# Side chains at the interface of a minibinder and S-adenosylmethionine decarboxylase

The starting design was a 75-residue minibinder that laid two helices against S-adenosylmethionine decarboxylase proenzyme from Gemmatimonadota.

Target sequence: MIPANTAGHEWVVEAFGCEPARLASPPVLHALFDAMIRELALHPVAPAQWHRFPEPGGITGMVMLAESHLTIHTFPEHGSACINLFCCTPRASWAWGERLRDLLGAEDVVVREFARDYVGGARVSVGGTAP

Starting binder sequence: NKSFEISVEREFDLFDEFFKRFVAYAEKHGGPPDGPKAEKRLLKLFDRFIKAAKKEKSDDYPKIMDEVLEEAFSQ

Predicted structure:
Amino acid sequence: MIPANTAGHEWVVEAFGCEPARLASPPVLHALFDAMIRELALHPVAPAQWHRFPEPGGITGMVMLAESHLTIHTFPEHGSACINLFCCTPRASWAWGERLRDLLGAEDVVVREFARDYVGGARVSVGGTAP
Amino acid sequence: NKSFEISVEREFDLFDEFFKRFVAYAEKHGGPPDGPKAEKRLLKLFDRFIKAAKKEKSDDYPKIMDEVLEEAFSQ
Repeated sequence: MIPANTAGHEWVVEAFGCEPARLASPPVLHALFDAMIRELALHPVAPAQWHRFPEPGGITGMVMLAESHLTIHTFPEHGSACINLFCCTPRASWAWGERLRDLLGAEDVVVREFARDYVGGARVSVGGTAP
Repeated sequence: NKSFEISVEREFDLFDEFFKRFVAYAEKHGGPPDGPKAEKRLLKLFDRFIKAAKKEKSDDYPKIMDEVLEEAFSQ
């Protein structure tokens, strides 16, 4: 009855060479989440939550989605940001490089994609782990 | 006190409110309410709002938001 949805996708993303002022900017980070939500057709179930640490002023944020979650943590002192997006069903990737350059000024973006397996009892490979 | 220093958490709330007003003004005046061009304009206008609020030392944010948006969309 239920489709055999046996896997989801998680993207673990690092953005480097970002503009420090943007990494410490609430409107920029809010716009980043808004863009991801719109462009990936994500469905927030609650407002995003944000927190700024004292010096060096990094910001962490998260939003709970209908089937998933999205998080970010920025490091203005390193010019970098870490982003996690988990989608409980397979989904096309986002234009990470282009959009993180547009919004954060990122010069380099590393994207790691992981399959998330929900049917472990049916698996036939023991050594399969995320890279 | 920090009456004219806006906390980061407050700035997220203000941005959300400003965004709603921006969309209404953009739709009324025929500008794009979303997308990359709207993003750039929105971020620029929000920065102008923050600077105006700090310069005026005023917490009447709705008034200042409307003043910034009215000026921008009446050009």

On the binder's first helix, Phe12 sat in a largely hydrophobic patch where a target helix meets neighbouring strands, with Val8, Glu11 and Phe15 alongside. From the second helix, Leu43 and Phe46 reached the target's Pro27, while Glu39 formed a salt bridge with the target's Arg99. All structures and effects on binding described here were computed by a predictive model, and none was measured in a laboratory.

## Around the target's Pro26 and Pro27

The first mutant put leucine in place of the binder's Phe46, which rested on the target's Pro27. It ranked far lower than the starting design, and no reliable bound arrangement emerged. Aromatic rings pack well against proline, and leucine probably could not supply the same flat surface.

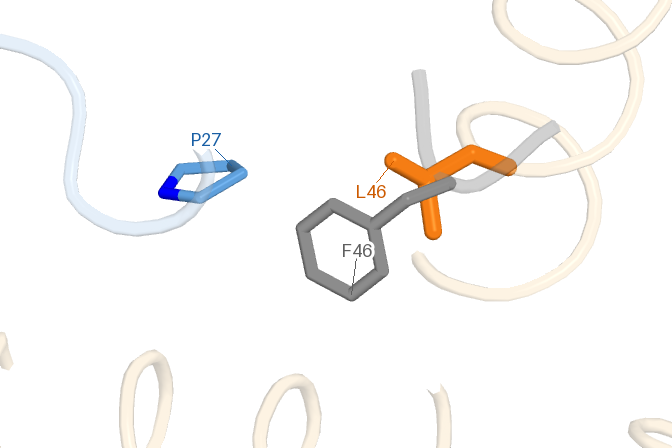
Leucine in place of Phe46 beside the target's Pro27, with the old side chain gray, the new one orange and the target blue. Dashes in these pictures mark polar contacts in a single prediction; the text goes by what most predictions agree on, which may be fewer bonds.

Next came phenylalanine in place of the binder's Glu11, which touched the target's Pro26 and Pro27. Predicted binding was much weaker, and the binder's position became uncertain. A bulky ring may fit poorly at this spot, even with prolines nearby.

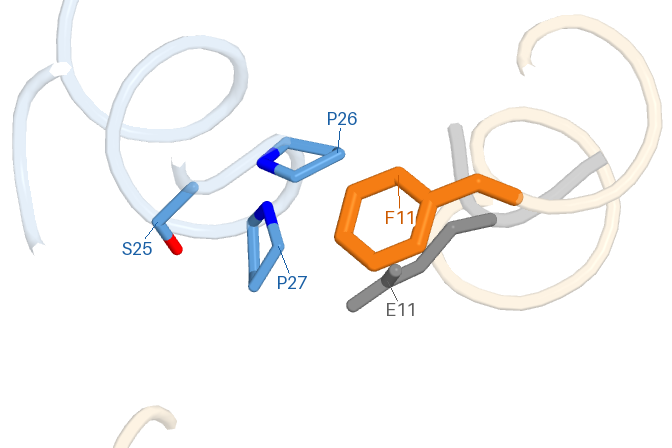
Phenylalanine in place of Glu11, overlaid on the earlier pose near the target's Ser25, Pro26 and Pro27.

Alanine was tried in place of the binder's Val8, which lay against the target's Pro26 and Arg52. This mutant was predicted to bind more tightly and became the best design so far. Ala8 touched only Arg52, and the binder's Glu11 lost its contact with Pro27. These losses do not explain the gain, though a smaller side chain may seat more easily, and alanine favors a helix more than valine does.

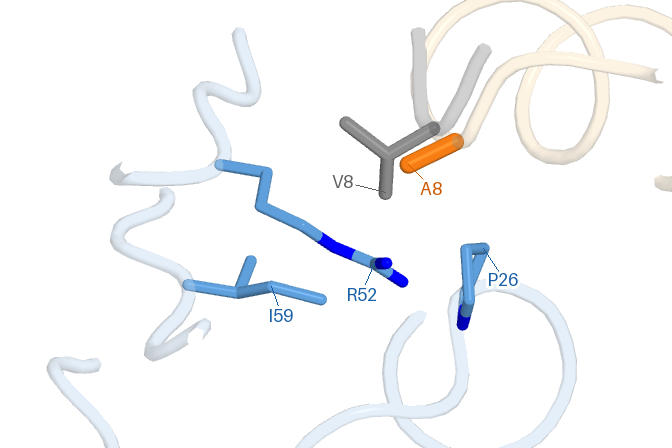
Alanine in place of Val8, with the target's Pro26, Arg52 and Ile59.

## Along the target's His30 and the nearby strands

With Ala8 carried forward, lysine went in place of the binder's Phe15, which covered the target's Pro27 and His30. The change was expected to reduce affinity sharply. No dependable complex was modelled, perhaps because a flexible, charged chain substitutes poorly for a ring lying against other rings.

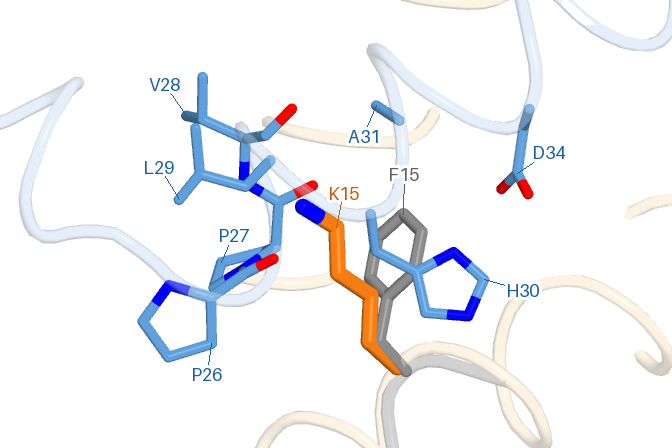
Lysine in place of Phe15, overlaid on the earlier pose near the target's Pro27, His30 and Ala31.

Another mutant had tryptophan in place of the binder's Phe12, which nestled among the target's Pro26, Leu29, His30, Trp50 and Ile59. It ranked far lower and could not be placed with confidence. The larger double ring was probably too much for this pocket.

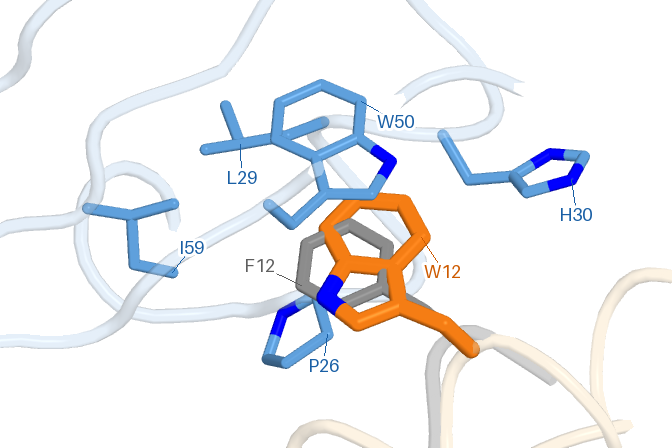
Tryptophan in place of Phe12, among the target's Pro26, Leu29, His30, Trp50 and Ile59.

The binder's Glu9 made a hydrogen bond to the backbone of the target's Arg52. With aspartate in its place, the design was predicted to bind more weakly. Asp9 only grazed the target's Trp50, suggesting that the same charge on a shorter chain could not reach the backbone.

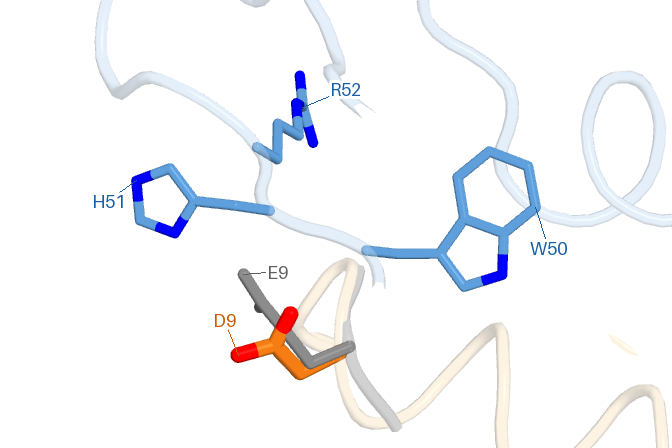
Aspartate in place of Glu9, beside the target's Trp50, His51 and Arg52.

## Both helices against the target's helix

Leucine in place of the binder's Phe46, the ring on the target's Pro27, was then tried alongside Ala8. The mutant ranked far below the best design so far. Once more no reliable complex appeared, supporting the idea that this proline needed an aromatic partner here.

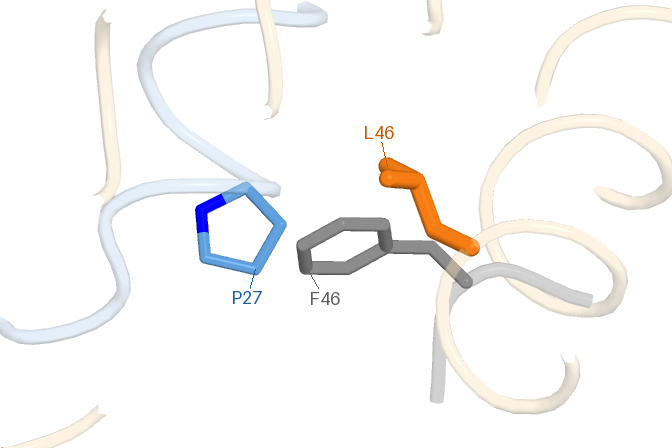
Leucine in place of Phe46, next to the target's Pro27.

Asparagine went in place of the binder's Asp16, which only brushed the target's His30. Predicted affinity fell steeply, and the binding arrangement was left uncertain. So light a contact does not explain the loss, although the negative charge may have mattered.

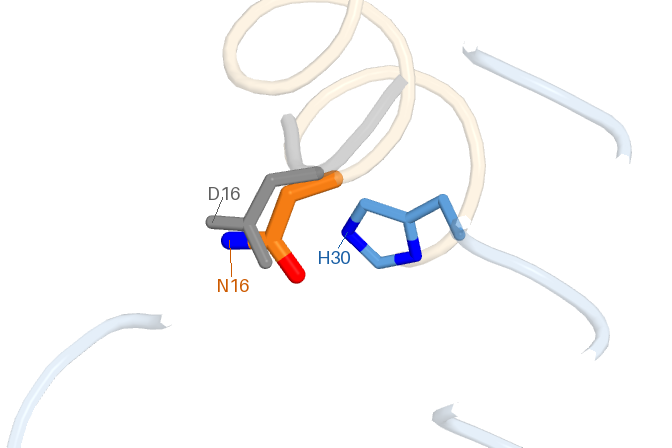
Asparagine in place of Asp16, near the target's His30.

The next change was alanine in place of the binder's Glu11, which now touched just the target's Pro26. It ranked lower. Ala11 still met Pro26, so the reason is unclear; a longer polar chain may cover the proline better while keeping its tip in water.

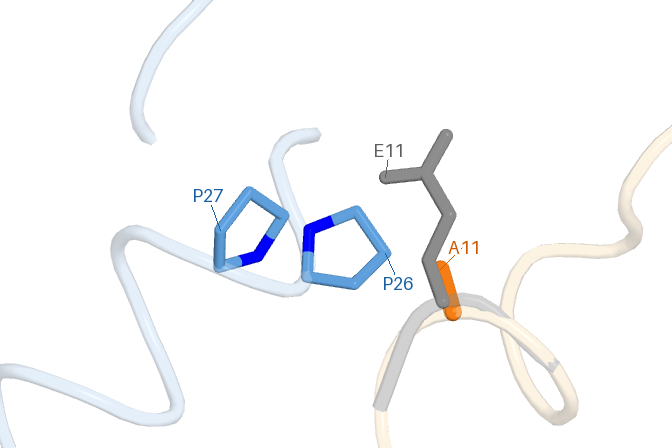
Alanine in place of Glu11, with the target's Pro26 and Pro27.

## The length of the binder's first helix

One mutant combined histidine in place of the binder's Phe12, the pocket residue, with arginine in place of Phe19, which had no consistent target contact. It was predicted to bind far more weakly and gave no trustworthy complex. A polar ring in the hydrophobic pocket is a plausible cause, but neither change was tested alone.

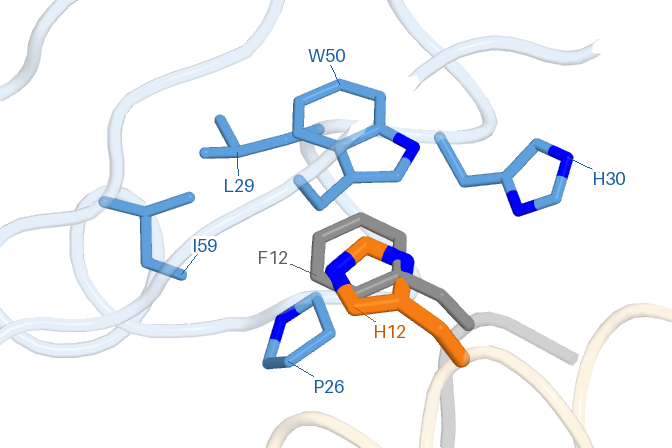
Histidine in place of Phe12, among the target's Pro26, Leu29, His30, Trp50 and Ile59.

Another paired asparagine in place of the binder's Glu9, which bonded to the target's Arg52 backbone, with tryptophan in place of the unengaged Phe19. Together they were expected to reduce affinity. Asn9 merely skimmed the target's Trp50, and Trp19 found no lasting partner. The resemblance to Asp9 suggests lost reach, though the tryptophan may have contributed.

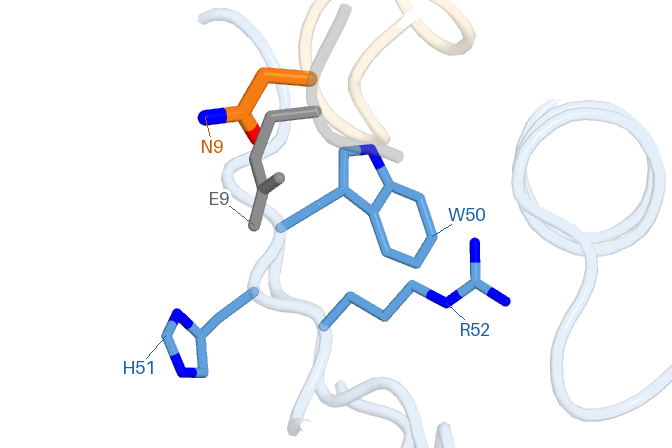
Asparagine in place of Glu9, beside the target's Trp50, His51 and Arg52.

Further along, arginine went in place of the binder's Val23, which made no regular contact with the target. The mutant ranked higher, so Arg23 joined Ala8 in the best design so far. Arg23 made no regular contact either, leaving the gain unexplained by the interface. Arginine's greater preference for helices may have helped.

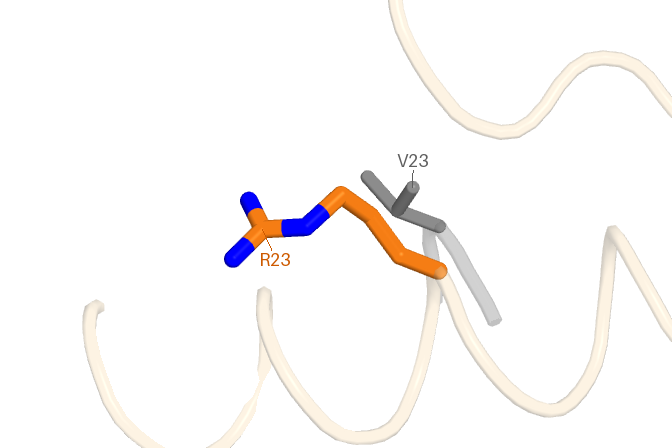
Arginine in place of Val23, with no target residue close enough to draw.

## Toward the target's Asp34, Arg38 and Arg99

Methionine in place of the binder's Phe15, which lay on the target's Pro27 and His30, came with glutamate in place of the binder's Asp34, a loop residue just reaching the target's Arg38. Predicted affinity was about unchanged, and the pair was not kept. Met15 held the old contacts, and Glu34 formed a salt bridge with Arg38. The binder's Asp16 gained hydrogen bonding to His30, while its Leu43 left the target's Ala31. Methionine seems a tolerable hydrophobic substitute, although gains and losses may have cancelled.

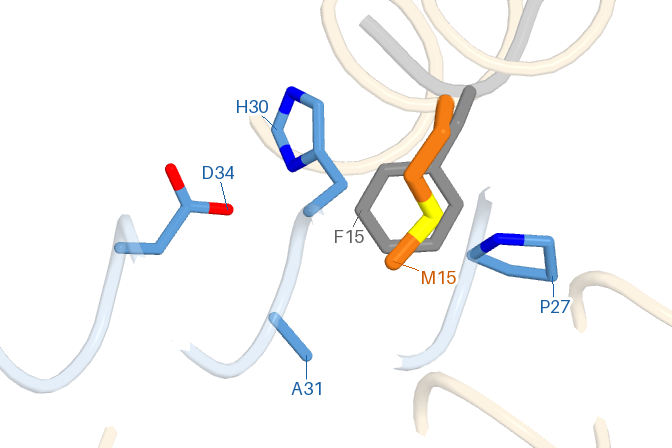
Methionine in place of Phe15, with the target's Pro27, His30, Ala31 and Asp34.

Tryptophan in place of the binder's Phe12, still in its pocket by the target's Trp50, was tried with Arg23 present. Much weaker binding was predicted. The binder had no well-defined position, again consistent with crowding.

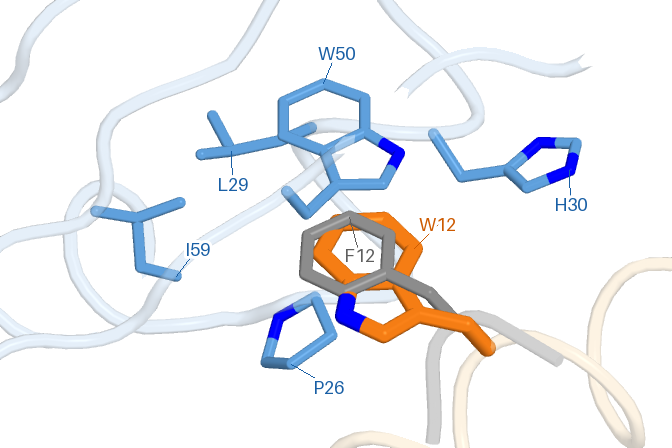
Tryptophan in place of Phe12, with the target's Pro26, Leu29, His30, Trp50 and Ile59.

The next mutant put leucine in place of the binder's Phe19, by now resting on the target's Asp34, and histidine in place of the binder's Glu39, which paired with the target's Arg99 and touched its Leu103. It ranked far lower, with no credible complex. Losing the salt bridge, the aromatic contact or both could be responsible.

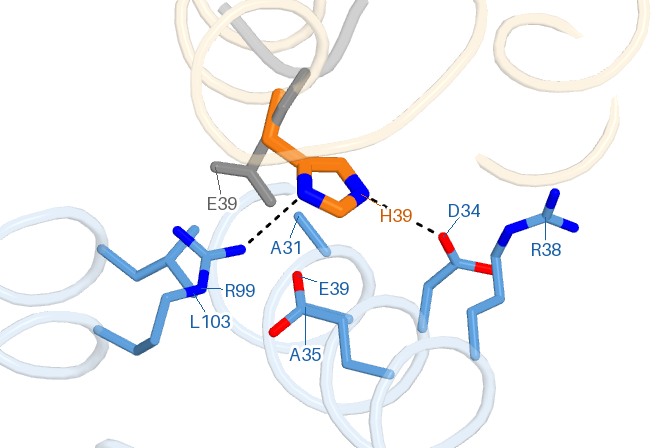
Histidine in place of the binder's Glu39, near the target's Arg38, Glu39, Arg99 and Leu103.

## In and around the pocket

Tryptophan went in place of the binder's Ala8, which touched the target's Arg52. The change was expected to reduce affinity. Trp8 spread over the target's Pro26, Trp50, His51, Arg52 and Ile59, but the binder's Phe12 lost Leu29 and Ile59, and its Glu9 lost the backbone hydrogen bond. The large ring apparently gained contacts at its neighbours' expense, which agrees with alanine outranking valine here.

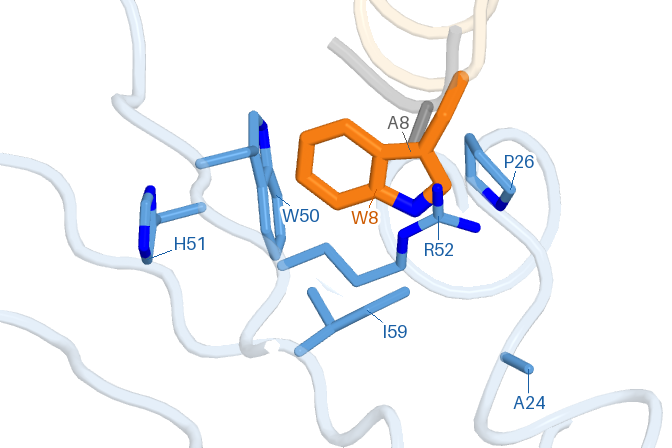
Tryptophan in place of Ala8, against the target's Pro26, Trp50, His51, Arg52 and Ile59.

Glutamine in place of the binder's Glu11, on the target's Pro26, was combined with glutamate in place of Asp16, in faint contact with the target's His30. This mutant was predicted to bind more tightly and became the best design so far. Gln11 stayed on Pro26, and Glu16 made a hydrogen bond to His30. The longer acid may have helped, but the credit cannot be divided. The binder's Glu9 lost its backbone bond, so that bond was evidently dispensable here.

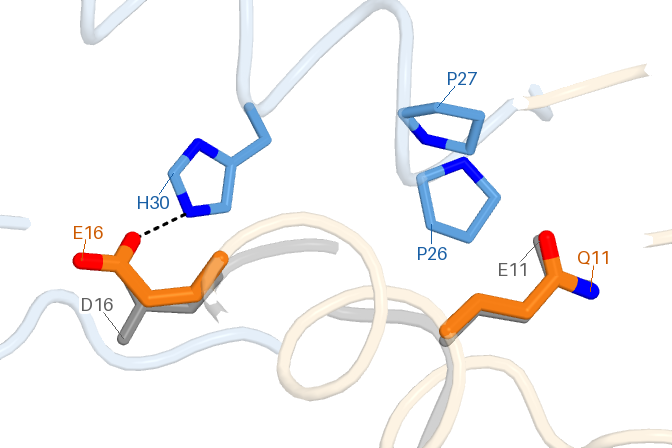
Glutamine in place of Glu11 and glutamate in place of Asp16, with the target's Pro26, Pro27 and His30.

Glutamate was then put in place of the binder's Lys20, which had no persistent target partner. The mutant ranked about level and was not carried forward. Glu20 also stayed unengaged, while a salt bridge between the binder's Asp34 and the target's Arg38 disappeared, suggesting that this bridge contributed little.

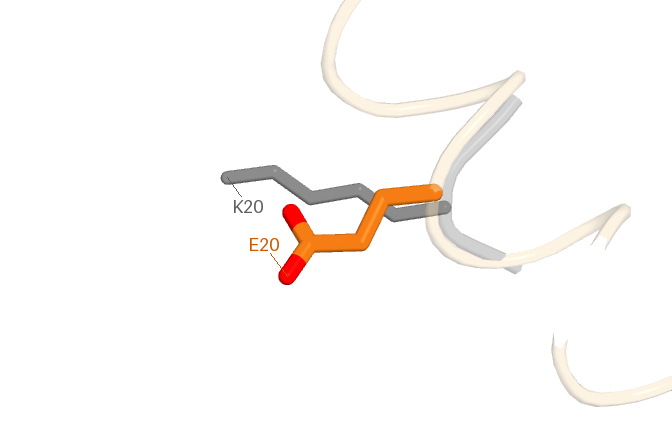
Glutamate in place of Lys20, with no target residue close enough to draw.

Tryptophan was also tried in this background in place of the binder's Phe12, which now touched the target's Pro26, His30, Trp50 and Ile59. It ranked far lower and yielded no reliable placement. The nearby changes had apparently made no room for a larger ring.

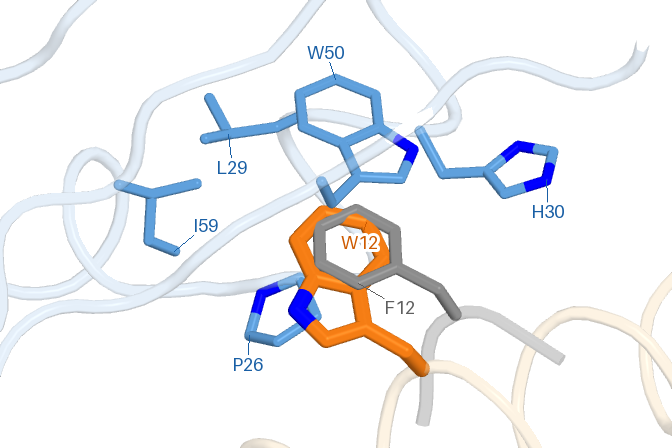
Tryptophan in place of Phe12, beside the target's Pro26, Leu29, His30, Trp50 and Ile59.

## The whole interface

The best design overall carried Ala8, Gln11, Glu16 and Arg23. It ranked far higher than the starting design, and its interface was predicted with confidence.

Its sequence: NKSFEISAERQFDLFEEFFKRFRAYAEKHGGPPDGPKAEKRLLKLFDRFIKAAKKEKSDDYPKIMDEVLEEAFSQ

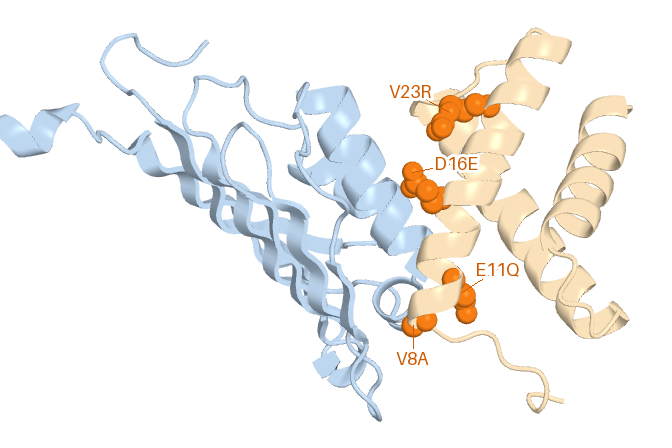
The whole final complex, with the target pale blue, the binder pale orange and side chains that differ from the start as orange spheres.

The predictions favored a closely fitted hydrophobic core on the binder: phenylalanine at 12 in the pocket by the target's Trp50, phenylalanine at 46 on the target's Pro27, and a hydrophobic side chain at 15 across its Pro27 and His30. Around this core they favored alanine at binder position 8, glutamate at 9, a long polar chain at 11, an acid at 16 facing His30 and, away from the contacts, arginine at 23. The binder's Phe19 and its Glu39, paired with the target's Arg99, appeared worth keeping, though their separate roles remained unresolved.

The predictions disfavored bulk at binder position 8, shorter chains at 9, phenylalanine or alanine at 11, tryptophan at 12, lysine at 15, a neutral amide at 16 and leucine at 46. On this surface, a side chain that suited the available space was favored over one that simply touched more of the target.